# A minibinder along the strand edge of a Helicobacter thioesterase

A phenylalanine near the end of an exposed β-strand marks this site on a thioesterase domain-containing protein from Helicobacter. The starting 71-residue minibinder paired one of its strands with that edge and laid a helix alongside. All structures and outcomes here came from computational prediction, so real binding may differ.

Target: MYQTRIYYEDTDCGGIVYHSNYLKYCERARSEWFFSQGILPQQNNIGFVVKNMTLDFLSPAKLGDLLTIHTEILEQKNVSITLKQTILRDSLQKNSLEKSDSKPIFTAIITLVCLESTTQRITKIPQWAKEIFQISH

Starting binder: MTEKEYIAAFKLFEKFQEKMAEAYQELAKEAAKQGKRPERAIIEFSFHFDEDNGKVTIEVNVTFTFPKEKN

The two are predicted to dock like this:
Amino acid sequence: MYQTRIYYEDTDCGGIVYHSNYLKYCERARSEWFFSQGILPQQNNIGFVVKNMTLDFLSPAKLGDLLTIHTEILEQKNVSITLKQTILRDSLQKNSLEKSDSKPIFTAIITLVCLESTTQRITKIPQWAKEIFQISH
Amino acid sequence: MTEKEYIAAFKLFEKFQEKMAEAYQELAKEAAKQGKRPERAIIEFSFHFDEDNGKVTIEVNVTFTFPKEKN
Repeated sequence: MYQTRIYYEDTDCGGIVYHSNYLKYCERARSEWFFSQGILPQQNNIGFVVKNMTLDFLSPAKLGDLLTIHTEILEQKNVSITLKQTILRDSLQKNSLEKSDSKPIFTAIITLVCLESTTQRITKIPQWAKEIFQISH
Repeated sequence: MTEKEYIAAFKLFEKFQEKMAEAYQELAKEAAKQGKRPERAIIEFSFHFDEDNGKVTIEVNVTFTFPKEKN
């Protein structure tokens, strides 16, 4: 679980979060799986790159909102992993039309592939990453 | 790992981050053109390793769905 506050730098002229920032928060959340164990998500010339994403923008976030990013594994293959990342919002000023903050404001289905930089080829997910996925799952 | 190997590995992953930044810009451009938020986007990366020069080529494709207007 990763949390971040929304500041002015996150928002556009209309006072809502830039769409691309949700992707940045999701990336930070994935990385924290590794950082929380004291390791980098890139080791021994092996790292993960995004292959595809399906993004649903359900509600805008705004200045002062506290976002919580949840990450779950949907599928793990030999060379790829598919995640569902869900963002929940806790607003400082609740809109009268909003229900409880249990509804997601953004969801992403993200497939990552494991890449070896020396050969520049897709490679098997290494054991150090499998262990992280097992702990975090 | 030598310093050169570390730098070379970092540069490869940086190319993927640059393509991600292009996807971010496409999200912003299309939202501004439509004057409304997209409700869904699909981002796909295609990468190819050119064996002749050892370079990776990365292409990004972004598809949007916008809410329909009332009326």

Each step edited the best design so far, called the reference. Edited positions always belong to the binder.

## The paired strand and its flanks

Step 1 combined R37L, R40L and A41V. R37 had hydrogen-bonded to target H19, R40 had formed a salt bridge with target D56, and A41 had paired with target L55. Against the reference, the predicted advantage lay heavily with the reference. The variant could not be placed reliably, perhaps because leucine replaced neither arginine's polar interaction.

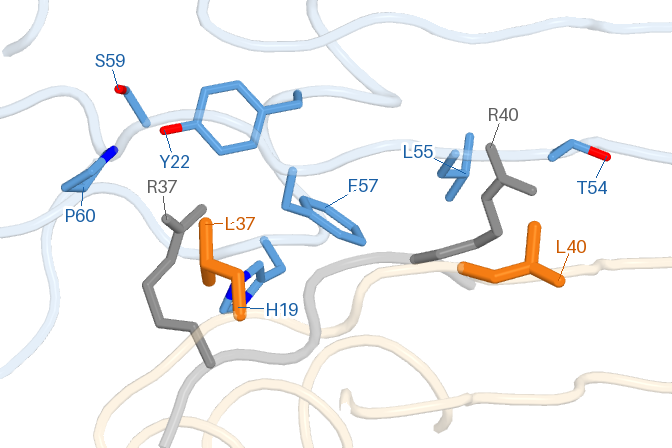
R37L and R40L overlaid on the earlier pose near target H19, T54 and F57, with old side chains gray, new ones orange and target residues blue. Only one of the repeated predictions is pictured each time, with dashes for its possible hydrogen bonds; the text counts only contacts that most of the models share.

Step 2 tried M20L, I42L and F45V. M20 had rested on target V50 and M53, I42 had grazed M53 and T54, and F45 had covered V50 and K51. This was probably a much worse binder. No dependable pose emerged; reshaping M20 and shrinking F45 may have uncovered target V50.

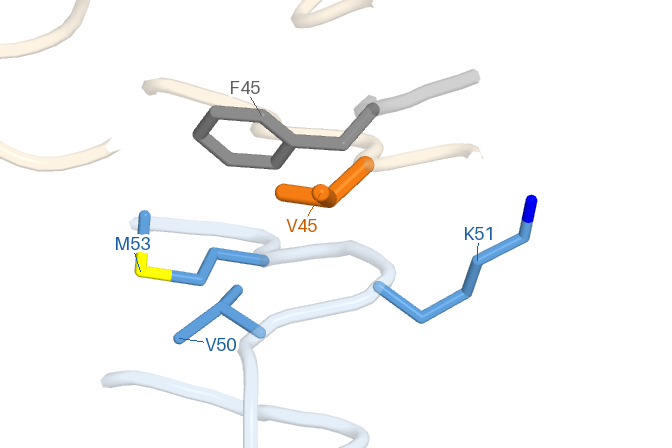
F45V overlaid on the earlier pose beside target V50, K51 and M53.

Step 3 made A41V and F49Y, where alanine had met target L55 and phenylalanine target Q120. With these introduced, the modelled complex was tighter, and it became the reference. V41 kept its backbone pairing and also reached target F57, while Y49 added target R121. Valine suits strands and plausibly filled spare room, though either edit could have supplied the gain.

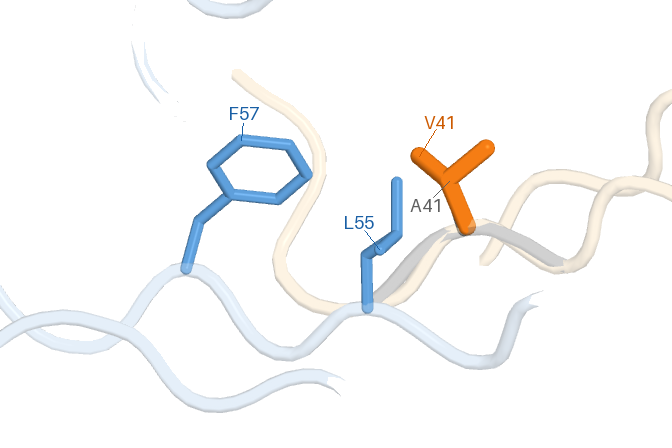
A41V beside target L55 and F57.

Step 4 brought E5S, I43G and K55L. I43 had paired with and packed against target M53; E5 and K55 had only brushed target N45 and Q120. The predicted binding outlook was strongly negative, with no settled pose. Glycine removes packing and loosens strands, making I43G my main suspect.

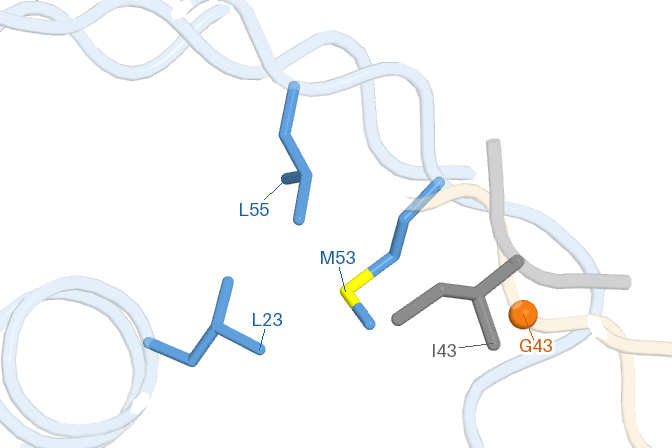
I43G overlaid on the earlier pose near target L23, M53 and L55.

Step 5 tested R37K, E51S and K55E. R37 and E51 had formed salt bridges with target D12 and R121, and K55 had skimmed Q120. According to the prediction, the binder became far worse at holding the target. It sat differently, with K37 and E55 out of steady contact and S51 just reaching target Q120. The lost salt bridges may have anchored opposite ends of the strand.

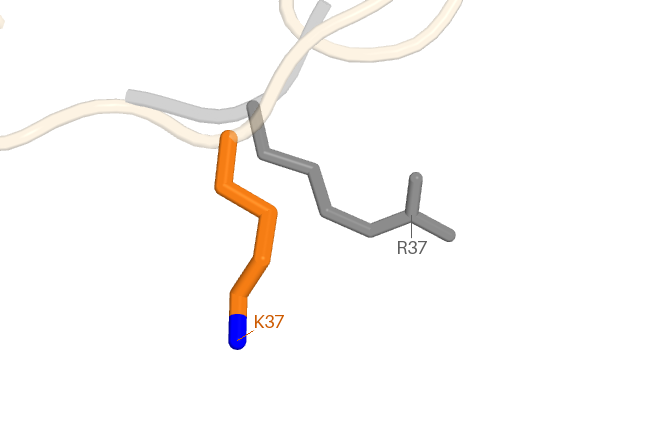
R37K with the old binder overlaid on the new pose, and no target residue near enough to draw.

Step 6 introduced M1Y, I43Y and V56R. M1 had touched target N44, I43 target M53, and V56 had packed against and hydrogen-bonded to target Q120. This binder was expected to bind far less avidly than the reference, and its placement was uncertain. Tyrosine may have been too bulky mid-strand, although the other edits could also have hurt.

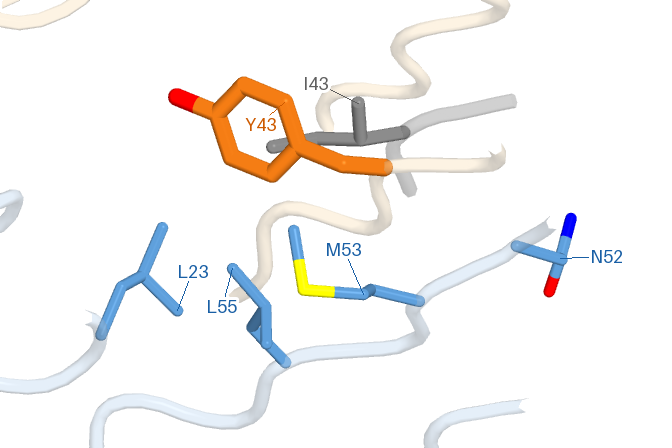
I43Y overlaid on the earlier pose near target L23, N52, M53 and L55.

Step 7 combined E39K, V56A and F64Y. E39 had paired with the backbone of target F57, V56 had held target Q120, and F64 had no lasting contact. The computed comparison favored the reference. K39 kept the pairing and Y64 stayed off the target, but A56 nearly let go of Q120, a plausible source of the loss.

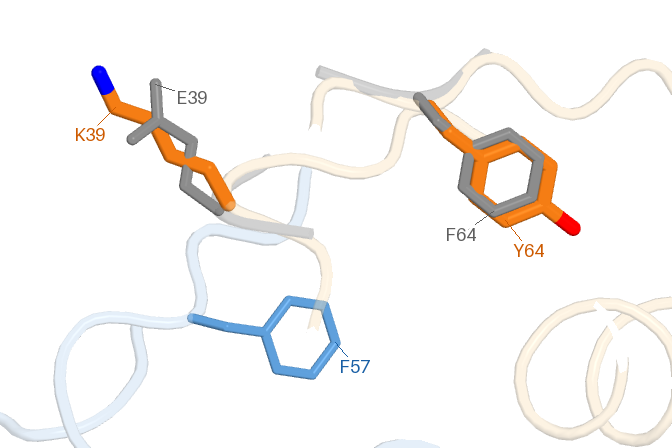
E39K and F64Y, shown with target F57.

## The hydrophobic middle of the site

Step 8 made A9K, F16M and I43L. A9 had lightly met target Q42, N45 and S117, F16 had covered V49 and L115, and I43 had paired with M53. The model pointed to a much poorer binder. The pose changed: L43 now paired with target L55, M16 met target M53, and K9 made no steady contact. Weaker hydrophobic anchoring may have let the strand slip.

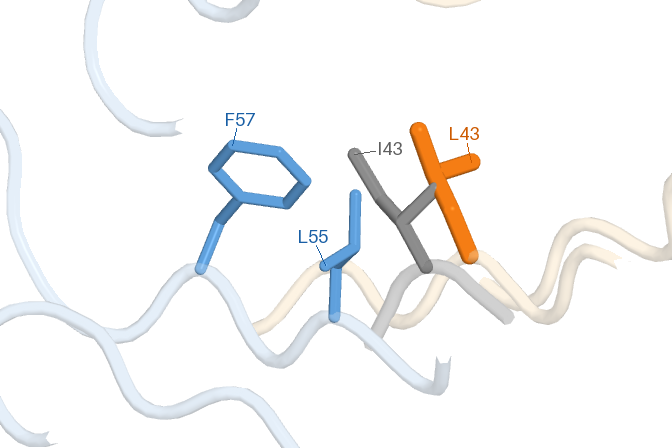
I43L near target L55 and F57, with the old binder overlaid on the new pose.

Step 9 tried F16R, I42M and F47Y. F16 had lain on target V49 and L115, I42 had grazed M53 and T54, and F47 had contacted V49, K51 and V113. The predicted complex came out much weaker. Y47 hydrogen-bonded to the backbone of target V50 and M42 met T54, but R16 kept only V49, and binder F13 and M20 lost packing. A charge on this greasy patch probably cost the most.

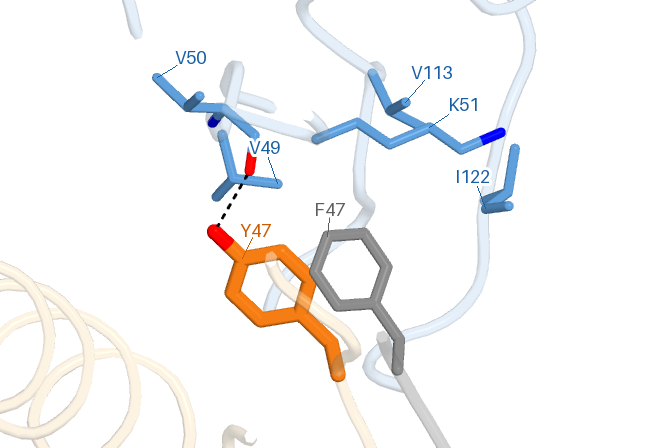
F47Y among target V49, V50, K51, V113 and I122.

Step 10 paired E5Q with E39P. E5 had brushed target N45, and E39 had bonded to the backbone of target F57. The modelled outlook for binding was very poor, and no credible pose remained. Proline lacks a backbone NH, so it likely disrupted the strand pairing.

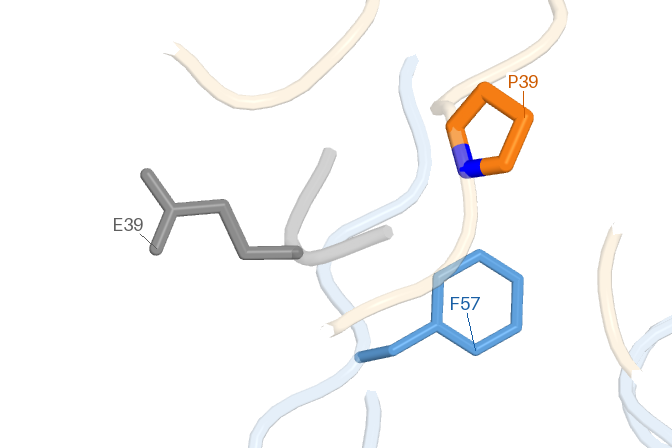
E39P overlaid on the earlier pose beside target F57.

Step 11 tested L12V and F47I. L12 had sat against target L115, S117 and Q120, and F47 against V49, K51 and V113. The prediction had this binder holding the target far less well, without a trustworthy pose. Shrinking both side chains may have left neighboring hydrophobic surfaces underfilled.

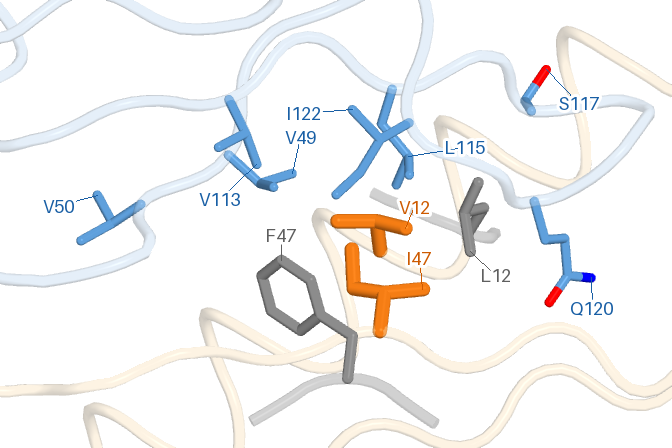
F47I and L12V overlaid on the earlier pose near target V49, V113, L115 and Q120.

Step 12 brought F45W and K55M. F45 had packed on target V50 and K51 and paired with the K51 backbone; K55 had skimmed target Q120. The variant was expected to bind much less avidly, and its position was unresolved. Together with step 2, this suggested a space suited to phenylalanine, though neither step isolated that position.

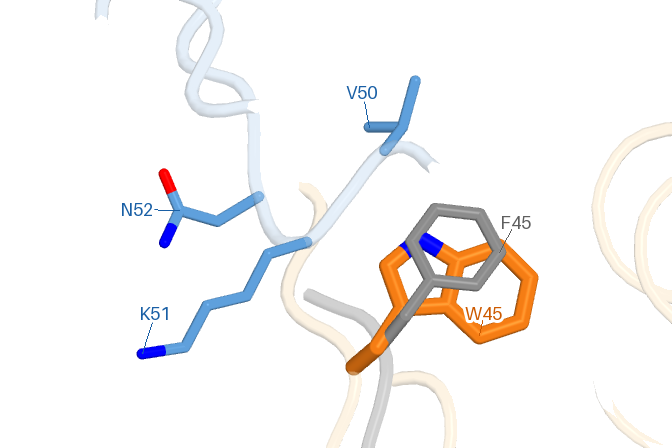
F45W beside target V50, K51 and N52.

Step 13 combined F10V and I43L. F10 had grazed target Q42, and I43 had paired with target M53. The predicted advantage went to the reference. L43 kept those contacts, V10 lost touch, and binder R37 lost its salt bridge to target D12. The contacts gave no clear cause, though isoleucine's stronger preference for strands may have mattered.

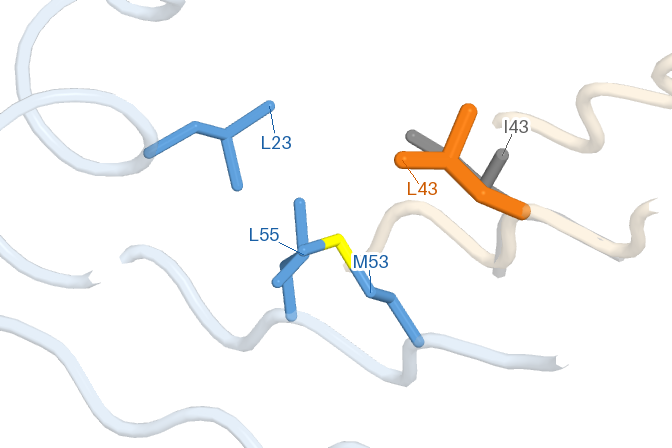
I43L near target L23, M53 and L55.

## The binder helix and its neighbors

Step 14 made F13Y, Y24R and L27M. F13 had covered target Q42, G47, V49 and L115, Y24 had met S20, L23 and K24, and L27 had touched H19. This was probably a better binder by the model, and it became the reference. Y13 retained only a light touch on target Q42 and R24 lost target K24, while M27 spanned target H19, S20 and F57. Methionine's flexible reach may have outweighed the losses.

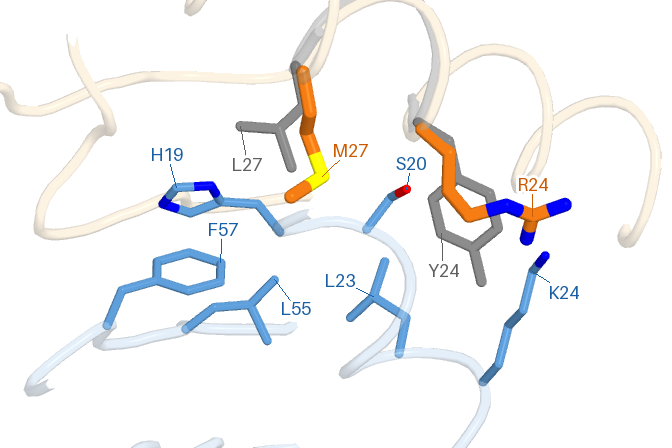
L27M and Y24R near target H19, S20, L23, K24 and F57.

Step 15 tried L12V, E39K and F47Y. L12 had contacted target L115, S117 and Q120, E39 had paired with F57, and F47 had touched K51 and V113. The computed complex was tighter, and all three edits were carried forward. V12 and K39 kept their partners, while Y47 packed on target V49, V50 and I122 and hydrogen-bonded to the V50 backbone, plausibly helping. Each edit had appeared in a losing combination, so those losses probably reflected their companions or the earlier background.

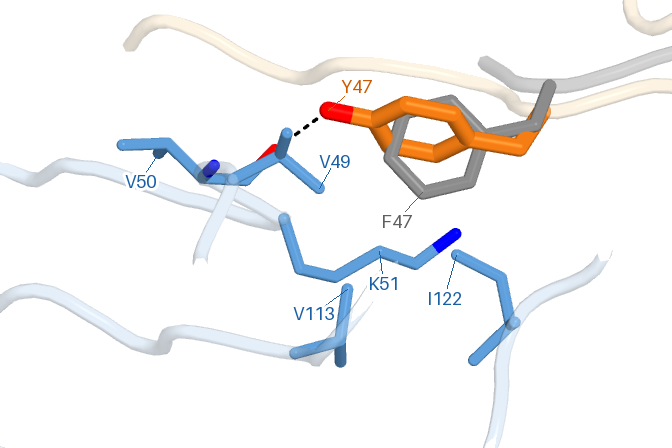
F47Y beside target V49, V50, K51, V113 and I122.

Step 16 tested A28I and I42L, at positions that had just reached target H19 and target M53 and T54, respectively. The predicted binding outlook was neutral, so the reference stayed. I28 met target S20 and L42 remained marginal. Binder R24 moved near the like-charged target K24 and Y47 lost target I122, possibly cancelling the added packing.

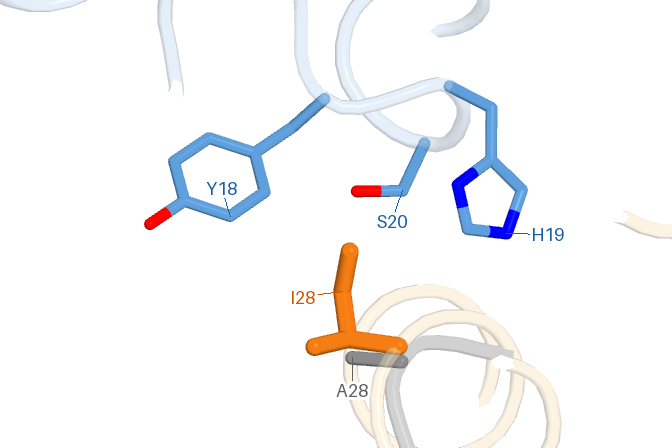
A28I near target Y18, H19 and S20.

Step 17 introduced F10L and Q17R. F10 had brushed target Q42, and Q17 had no regular partner. According to the prediction, the binder held the target about equally well, and neither edit was kept. Neither new side chain made steady contact, which likely explained the tie.

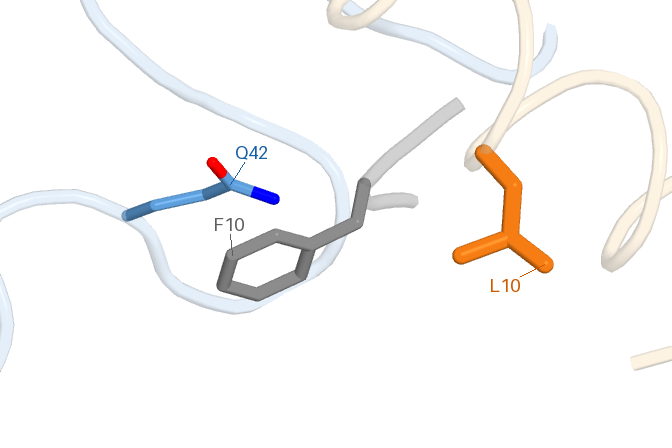
F10L, shown with target Q42.

Step 18 combined K11Q, A21K and A28I. Only A28 had touched the target, lightly, at H19. This binder was expected to bind about as avidly as the reference, which stayed. Q11 and K21 made no lasting contact, while I28 reached target Y18 and S20. Possibly offsetting that, binder R24 again approached target K24, Y47 lost target I122, and K15 lost a hydrogen bond to target Q120.

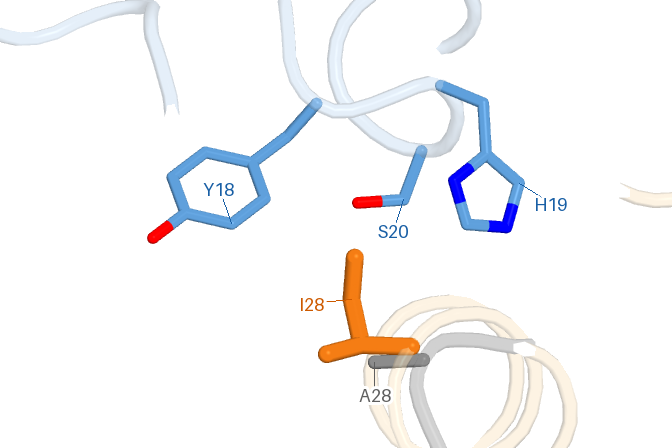
A28I beside target Y18, H19 and S20.

## The whole interface

The best design came from step 15 and carried L12V, F13Y, Y24R, L27M, E39K, A41V, F47Y and F49Y. It had a confidently modelled interface and was predicted to bind far better than the start.

Final binder: MTEKEYIAAFKVYEKFQEKMAEARQEMAKEAAKQGKRPKRVIIEFSYHYDEDNGKVTIEVNVTFTFPKEKN

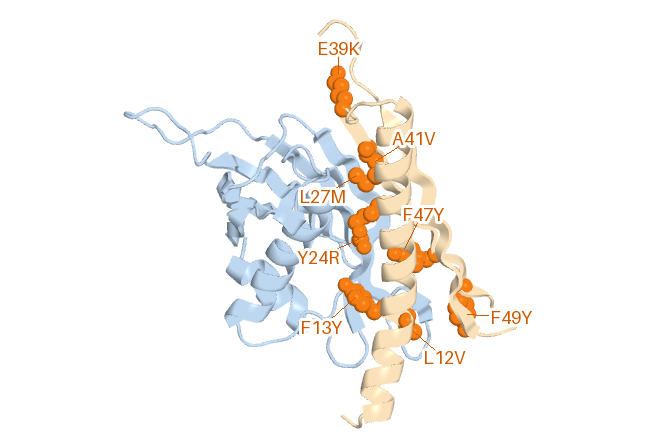
The final complex, with the target pale blue, the binder pale orange and side chains changed from the start as orange spheres.

The predictions favored unbroken backbone pairing from binder positions 39, 41, 43 and 45 to target F57, L55, M53 and K51, with valine at 41, isoleucine at 43 and phenylalanine at 45. Around target V49 and V50, they favored hydrophobic F16 and M20 plus Y47, an aromatic able to bond to the backbone. At the margins, the best design used flexible M27 against target H19 and F57, V56 against target Q120, R37 in the loop, and salt bridges from R40 and E51 to target D56 and R121.

Because edits came in groups, these preferences are inferences. The predictions argued against proline or glycine in the paired strand, resizing positions 43 and 45, placing a charge at 16, and giving up the flanking salt bridges.